Side-chain swaps in a nanobody against a DUF4325 domain-containing protein

The target is a DUF4325 domain-containing protein from Gammaproteobacteria.

Target sequence: MNSHKTIPVTTEFHPRPKGRYAKDAPGCEKSSGEVFRKQCLVPALREFDSVLVDLTGYNRYGRSFLDEAFGGLISREHFTKAELDKKLTVKHDDVESFISIINERIISAEENRLKE

Starting nanobody, numbered sequentially rather than by an antibody scheme: QVQLQESGGGLVQPGGSLRLSCAASGLTIRDFDMGWFRQAPGKEREFVAMISRSGRSTDYADSVKGRFTISRDNGKNTVYLQMDSLKPEDTAVYYCAAKSGVSTRYRDPDTYFSWGQGTQVTVSS

Modelled complex:
């Protein structure tokens, strides 16, 4: 089955994502990496064979947001890097370094998982 | 649903050329690295070529380097494999595939999430 979903983050989740956890500050219950992971990423990854996360439209994603959203797929949701390698694609038309940060966080989370 | 459709295979004499095409639907190839693999009877599927989603990076198996050229046309949502100086050992079914963008293991078939049905290439006198 070759099902595919695109998640345009700034229009389907939040125009200015911010924070690591829902409880970090007012507004983070709608904008944080934890919330994005739980509400958008995990359901899509479970339902579709391929998921493209499009970060375009916002240039100020924090490392804590990206780590909790994407590294958290492994550390919190127990996906493996092998599964994500097969299912997850990320893009940002303007800022390539966000992709590098996300890959770094996924690799770090997988290394920690393998130490268990 | 994602579909990748290869075409352009056939019978060709040694030293000849063929151009394979891979038309995609249900997927915008601009956003994905794309690759070609091949499988000869009784052998495992092997990596042939990859082109990055930006088009700025390519990779080739040693056995085809200098003879094969991968390219993409995002406007037609199509990937190509130009095959020159064909040899009998190039005989195989050739598969187009789309790859997850977070992995750097571009030669590993397990990182490719969608595959075409394949097109037969036969290099014989």
């Amino acid at each position: 089955m070759n099902s595919h979903k695109t998640i345009p983050v700034t229009t389907e989740f939040h125009p200015r994502p911010k924070g690591r956890y829902a409880k970090d500050a007012p507004g983070c219950e709608k904008s944080s990496g934890e919330v994005f992971r739980k509400q958008c990423l995990v359901p899509a990854l479970r339902e579709f064979d391929s998921v493209l996360v499009d970060l375009t439209g916002y240039n100020r994603y924090g490392r804590s947001f990206l780590d909790e959203a994407f590294g958290g797929l492994i550390s919190r949701e127990h996906f493996t890097k092998a599964e994500l390698d097969k299912k997850l694609t990320v893009k940002h038309d303007d800022v390539e370094s966000f992709i590098s940060i996300i890959n770094e966080r996924i690799i770090s989370a997988e290394e920690n998982r393998l130490k268990e | 649903q994602v579909q990748l459709q290869e075409s352009g295979g056939g019978l060709v004499q040694p030293g000849g050329s063929l151009r394979l095409s891979c038309a995609a639907s249900g997927l915008t190839i601009r956003d994905f690295d794309m690759g070609w693999f091949r499988q000869a009877p009784g052998k495992e599927r092997e990596f042939v070529a990859m082109i990055s989603r930006s088009g700025r990076s390519t990779d080739y198996a040693d056995s085809v380097k200098g003879r094969f050229t991968i390219s993409r046309d995002n406007g037609k949502n199509t990937v190509y494999l130009q095959m020159d100086s064909l040899k009998p050992e190039d005989t195989a079914v050739y598969y187009c595939a789309a790859k997850s963008g977070v992995s750097t293991r571009y030669r590993d078939p397990d990182t490719y999430f969608s595959w075409g049905q394949g097109t037969q290439v036969t290099v014989s006198s």

Every structure and every effect on binding described here comes from computation, not experiment.

The first mutant carries Asp31Glu in CDR1. In the starting design, the initial baseline, Asp31 rests against target Leu52 and Lys91 and forms a salt bridge with the lysine. If this swap is made, the nanobody is predicted to bind far worse. No reliable pose emerges. Since glutamate keeps the charge and adds only a methylene, side-chain length probably matters here.

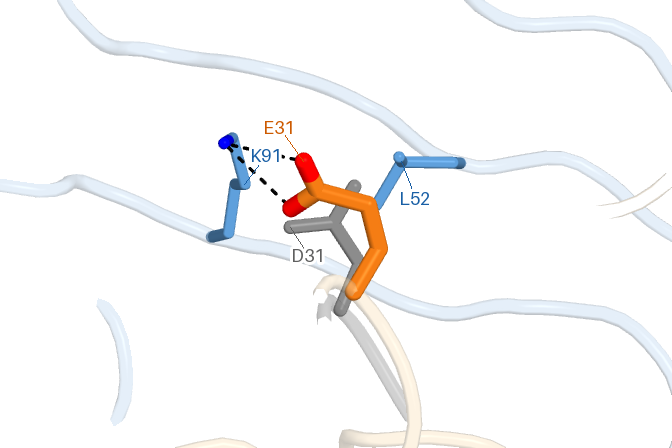
Asp31Glu beside target Leu52 and Lys91, with the old side chain in gray, the new one in orange and target residues in blue. In every panel, a dashed line is a polar contact in that particular model; the text follows the consensus of the predictions, so the two can differ.

Ser100Tyr replaces a CDR3 serine that touches target Asp85 and hydrogen-bonds to the backbone of Asp85 and Leu88. After this swap, the nanobody is expected to hold the target far more loosely than the baseline does. Its placement becomes uncertain, perhaps because a ring cannot fit so close to the target's main chain.

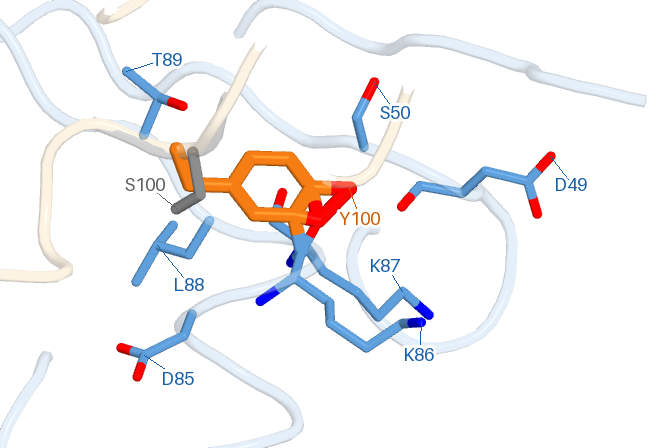
Ser100Tyr with target Asp85, Leu88 and neighboring residues.

Asp31Leu/Tyr112Leu alters both the aspartate paired with target Lys91 and a CDR3 tyrosine that grazes target Lys86. Were the nanobody to take on both swaps, the predicted result would be a large loss of binding. The model settles on no clear arrangement. Leucine cannot form the salt bridge, a plausible cause, although neither swap is isolated.

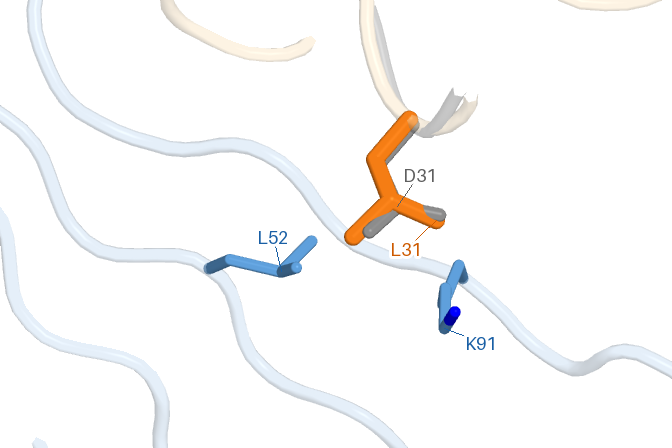
Asp31Leu, laid onto the baseline pose, with target Leu52 and Lys91.

Arg30Gln/Ser100Tyr again replaces the backbone-bonding serine, along with a CDR1 arginine lying near the like charge of target Lys91. Carrying this pair, the nanobody forms a computed interaction far weaker than that of the baseline, with no dependable pose. Ser100Tyr is already damaging alone and could mask any relief of charge repulsion.

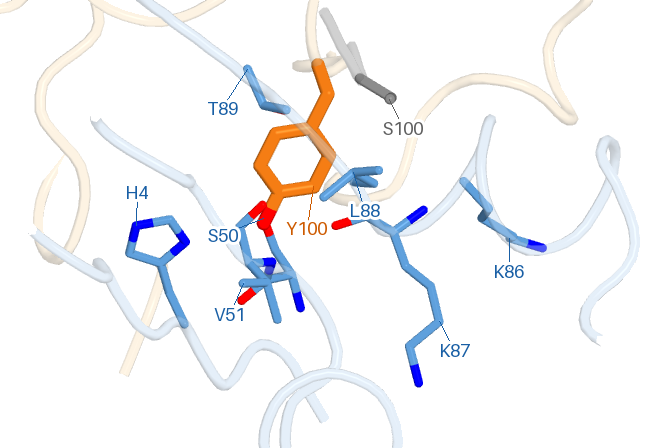
Ser100Tyr, laid onto the baseline pose, with target residues including Ser50, Leu88 and Thr89.

Arg53Val/Ser100Met changes the same serine and a CDR2 arginine that hydrogen-bonds to the backbone of target Val90. If the nanobody undergoes these swaps, its complex is predicted to form far less readily. New contacts cannot be assigned with confidence. Both replacements remove side-chain hydrogen-bond donors, so either could contribute.

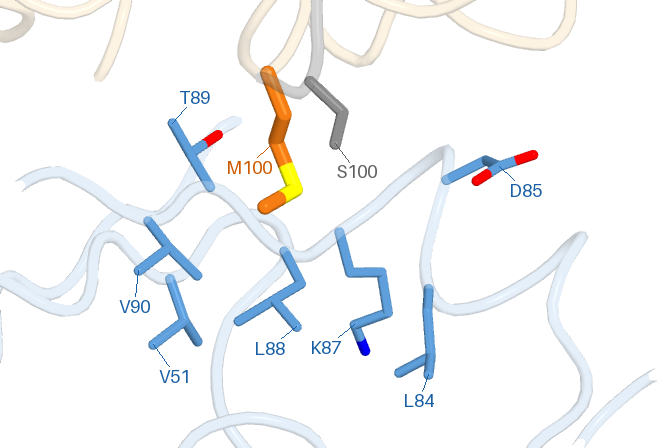
Ser100Met, superimposed on the baseline pose, near target Asp85, Leu88 and Val90.

Gly101Asp/Tyr112Arg lies in CDR3, where the glycine backbone hydrogen-bonds to target Thr89 and the tyrosine brushes target Lys86. With these swaps, the nanobody is predicted to bind far worse. Its position on the target is unresolved. An aspartate near target Asp85 or an arginine near target Lys86 might bring like charges together, but their effects cannot be separated.

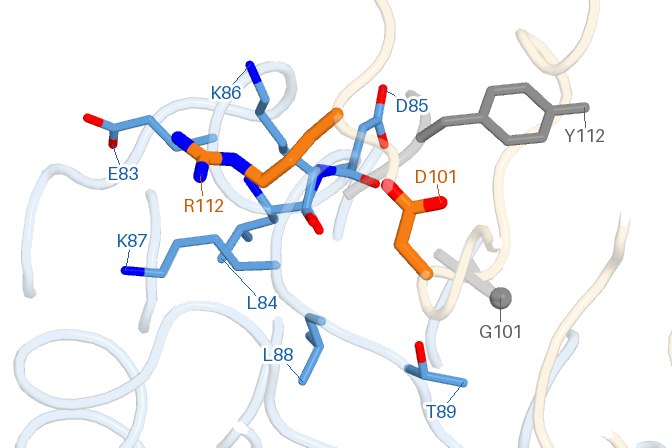
Gly101Asp/Tyr112Arg, laid onto the baseline pose, with target Glu83 through Thr89.

Ser100Arg puts a long, positive side chain in place of the serine bonded to the backbone of target Asp85 and Leu88. After the swap, the modelled hold on the target is far looser than the baseline's, and no convincing pose is found. Aromatic, aliphatic and charged replacements have now all appeared in poor mutants, suggesting that size is the common problem.

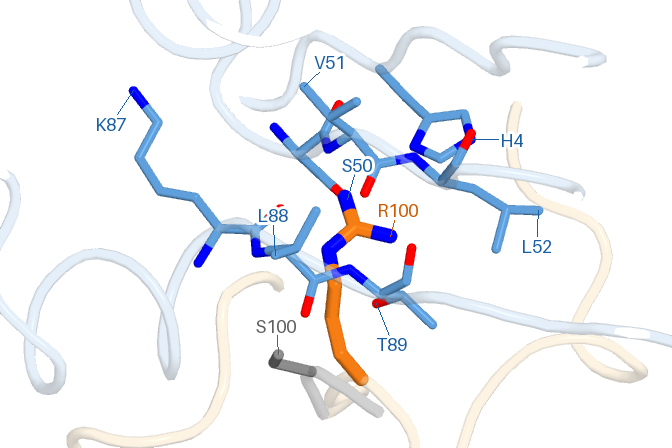
Ser100Arg, superimposed on the baseline pose, near target Ser50, Leu52 and Thr89.

Asp31Leu/Asp110Phe replaces the partner of target Lys91 and a CDR3 aspartate in marginal contact with target Lys86. Were the nanobody to adopt the pair, a loss of binding would be expected. The pose is again uncertain. The decline is less severe than with Asp31Leu/Tyr112Leu, for no evident reason, but both results fit a need for aspartate at position 31.

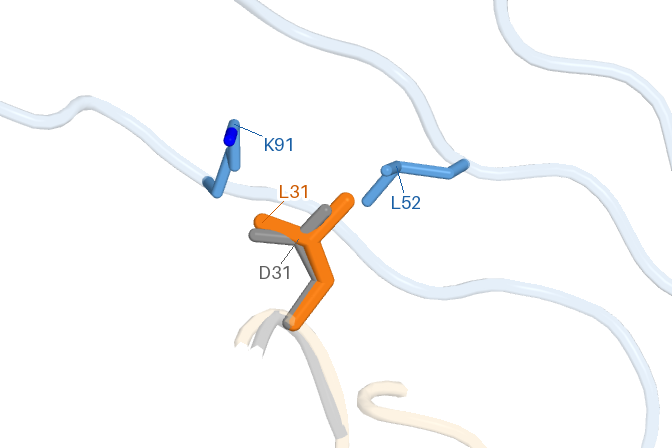
Asp31Leu from this double mutant, laid onto the baseline pose, with target Leu52 and Lys91.

Ser100Gly/Gly101Asn changes adjacent CDR3 residues, the serine bonded to target Asp85 and Leu88 and the glycine bonded to target Thr89. Carrying both swaps, the nanobody forms a predicted interaction far stronger than that of the baseline, and this mutant becomes the new baseline. Gly100 only skims target Leu88 and Thr89, while Asn101 hydrogen-bonds to the backbone of target Val90 and, through its own backbone, to target Asn103. Nanobody Val102 gains contact with target Asp85 and Ile106, and nanobody Arg53 trades its bond to target Val90 for a salt bridge with target Glu96. Glycine may let the loop reseat while asparagine anchors it, but the credit belongs to the pair.

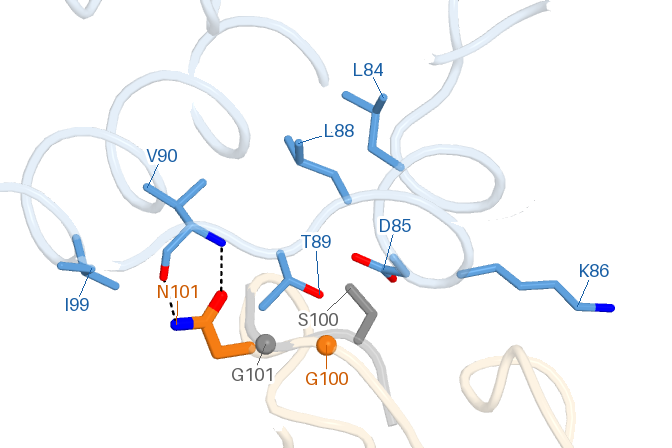
Ser100Gly/Gly101Asn with target residues including Asp85, Leu88, Thr89 and Val90.

Phe113Trp enlarges a CDR3 ring that lies against target Ser50 and Lys86. If the nanobody undergoes this swap, the complex is expected to form about as readily, and the baseline keeps phenylalanine. Tryptophan retains those contacts, reaches target Asn2 and His4, and makes a backbone hydrogen bond to that asparagine. The site appears to have room for a larger ring without rewarding it.

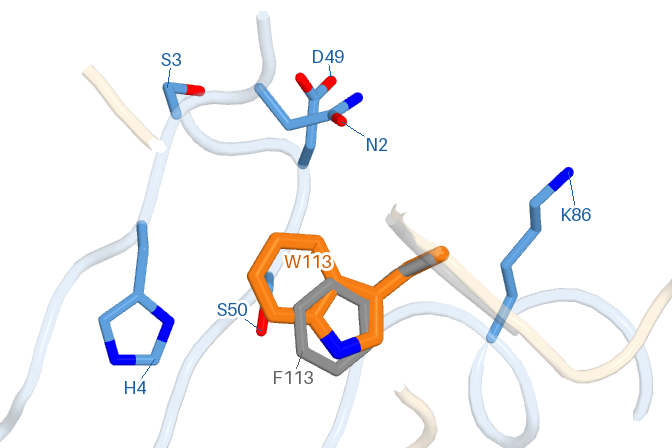
Phe113Trp near target Asn2, His4, Ser50 and Lys86.

Leu27Trp/Asn101Asp alters a CDR1 leucine resting on target His4 and the asparagine bonded to target Val90 and Asn103. If both swaps are made, predicted binding is far worse, with no trustworthy pose. Aspartate cannot donate a side-chain hydrogen bond to a backbone carbonyl, and it also featured in the earlier poor mutant at position 101. Crowding by tryptophan remains another possible cause.

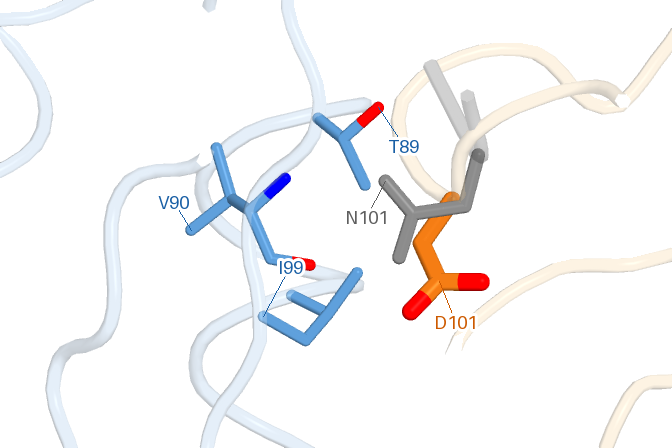
Asn101Asp with target Thr89, Val90 and Ile99.

Arg53Asp reverses the charge of the CDR2 residue now paired with target Glu96. After this swap, the nanobody is predicted to grip far more loosely than the baseline does. Asp53 finds no consistent partner, nanobody Asn101 loses its bond to target Asn103, and nanobody Val102 leaves target Ile106. Replacing attraction with repulsion probably unsettles the neighboring CDR3 as well.

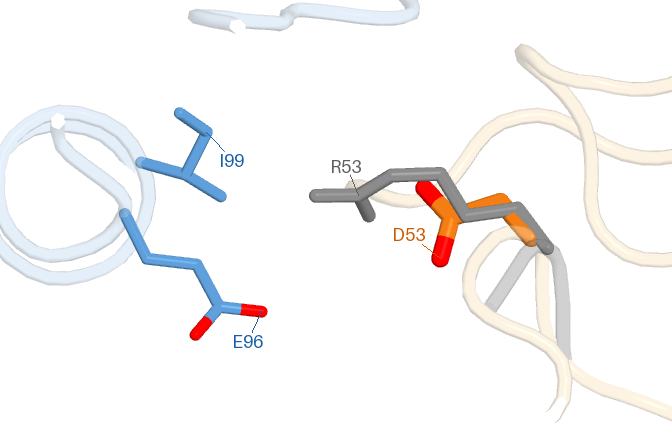
Arg53Asp with target Glu96 and Ile99.

Leu27His/Phe32Ser changes CDR1 residues that both lean on target His4, with the phenylalanine also covering target Thr89. Were the nanobody to take on these swaps, the computed result would be a large loss of binding. It cannot be placed reliably. Polar replacements may undo the nonpolar packing around the target histidine, although the share of each is unknown.

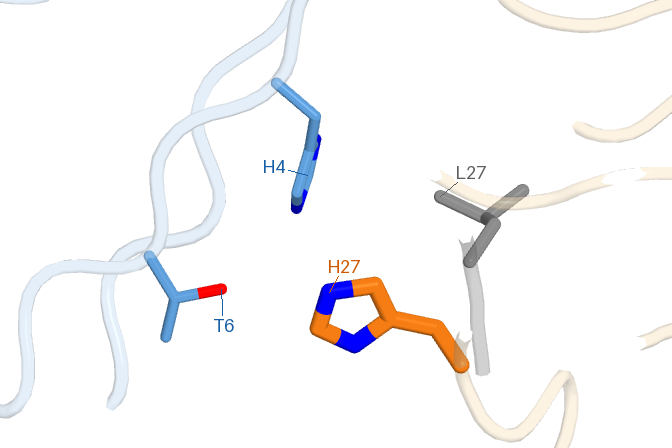
Leu27His with target His4 and Thr6.

Leu27Ile moves the branch point of the side chain touching target His4. Carrying it, the nanobody forms a stronger predicted interaction than the baseline, and the swap is carried forward. Ile27 still meets His4, as nanobody Val2 now does, while nanobody Gln1 touches target Ser3 and hydrogen-bonds to its backbone. The benefit may thus be indirect, through better seating of the nanobody's N-terminal framework.

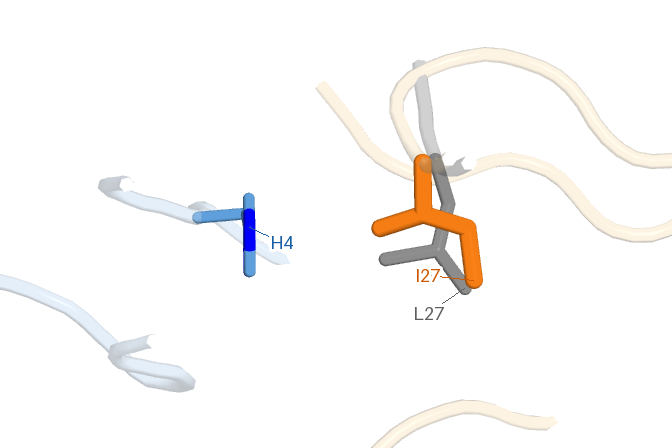
Leu27Ile with target His4.

Ser103Lys/Tyr112Phe replaces a CDR3 serine that sits against target Asp85 and the tyrosine at the edge of target Lys86. If the nanobody undergoes both swaps, its complex is predicted to form far less readily. Lys103 hardly engages target Asp85 or Asn103, and Phe112 stays peripheral. Nanobody Arg53 reverts from target Glu96 to the Val90 backbone, while nanobody Asn101 and Val102 lose target Asn103 and Leu88, respectively. The long lysine may displace the loop, though loss of the tyrosine hydroxyl could also matter.

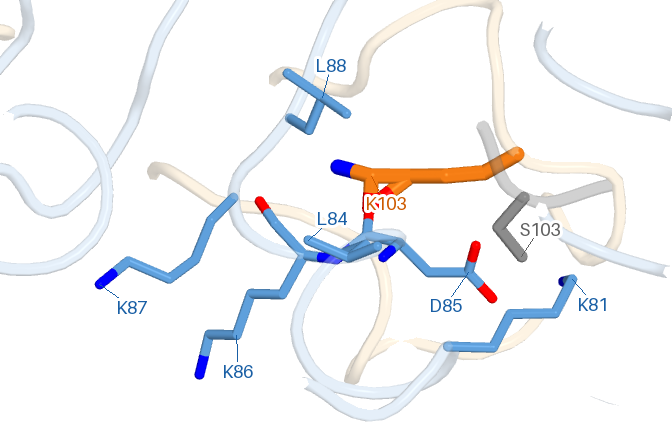
Ser103Lys near target Lys81, Asp85 and Leu88.

Phe32Gln puts an amide in place of the CDR1 ring lying on target His4 and Thr89. If this swap is made, the nanobody is expected to bind far worse. Gln32 hydrogen-bonds to target Thr89 but gives up the ring's packing, for which a polar bond is apparently a poor substitute.

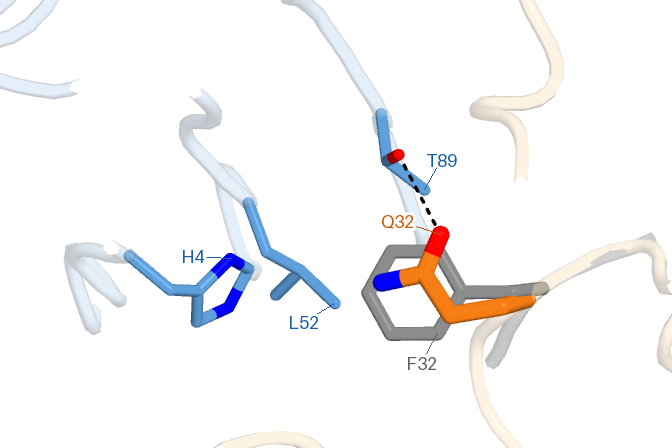
Phe32Gln with target His4, Leu52 and Thr89.

Val102Phe/Ser103Gly changes a CDR3 valine touching target Asp85, Leu88 and Ile106, and the adjacent serine, which also touches Asp85. After these swaps, the nanobody is predicted to hold on more tightly than the baseline does, and both are kept. Phe102 spreads across target strand residues Leu88 and Val90 and helix residues Ile99, Ile102 and Asn103, while Gly103 scarcely reaches target Asp85. Nanobody Arg53 regains its bond to the target Val90 backbone, but nanobody Asn101 loses its bond to target Asn103, and nanobody Arg105 its salt bridge with target Asp85. Nonpolar burial probably outweighs these losses, with glycine perhaps making room, although neither swap is tested alone.

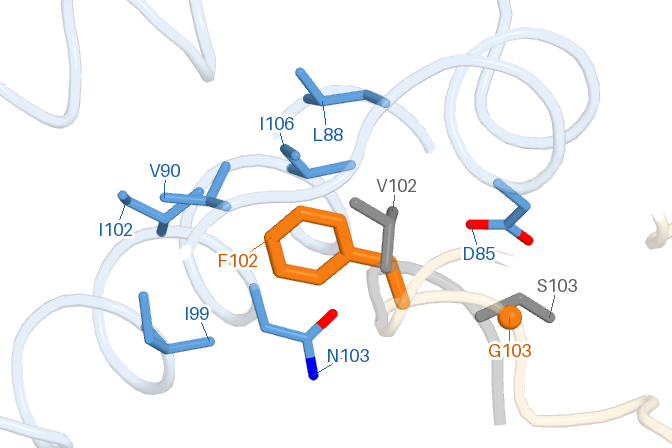
Val102Phe/Ser103Gly with target Asp85, Leu88, Val90, Ile99, Ile102, Asn103 and Ile106.

The best design overall carries Leu27Ile/Ser100Gly/Gly101Asn/Val102Phe/Ser103Gly. It is predicted to bind far better than the starting nanobody, through a confidently modelled interface.

Final sequence: QVQLQESGGGLVQPGGSLRLSCAASGITIRDFDMGWFRQAPGKEREFVAMISRSGRSTDYADSVKGRFTISRDNGKNTVYLQMDSLKPEDTAVYYCAAKGNFGTRYRDPDTYFSWGQGTQVTVSS

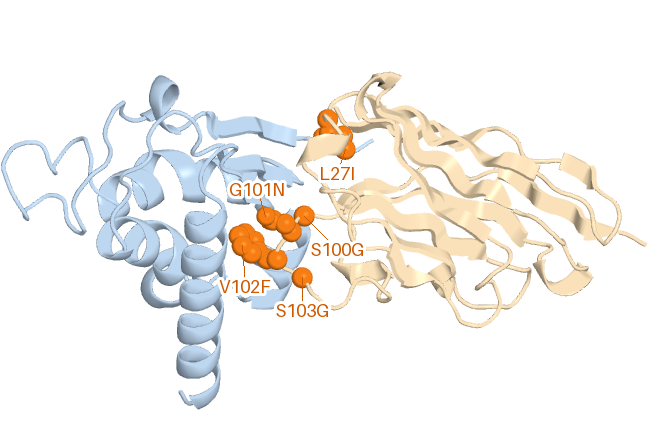
The final complex, with the target in pale blue, the nanobody in pale orange and side chains that differ from the start as orange spheres.

The predictions favor a CDR3 that fits closely along the target strand from Leu88 to Val90, with an asparagine at 101 to bond to its backbone and an aromatic ring at 102 between strand and helix. Glycines flank these at 100 and 103, though all four preferences rest on paired swaps. In CDR1, the predictions favor a short acid at 31 for target Lys91, phenylalanine at 32 against target His4 and Thr89, and isoleucine at 27. Arginine suits position 53, where it can reach target Glu96 or the Val90 backbone. Nanobody Val2 and Ser114 hydrogen-bond to target Asn2, and either phenylalanine or tryptophan serves at 113.

The same predictions argue against bulky residues at 100, a longer acid at 31, a polar residue at 32 and a negative charge at 53. With less certainty, because they appear only in double mutants, they also disfavor leucine at 31, aspartate at 101, lysine at 103 and aromatic side chains at 27.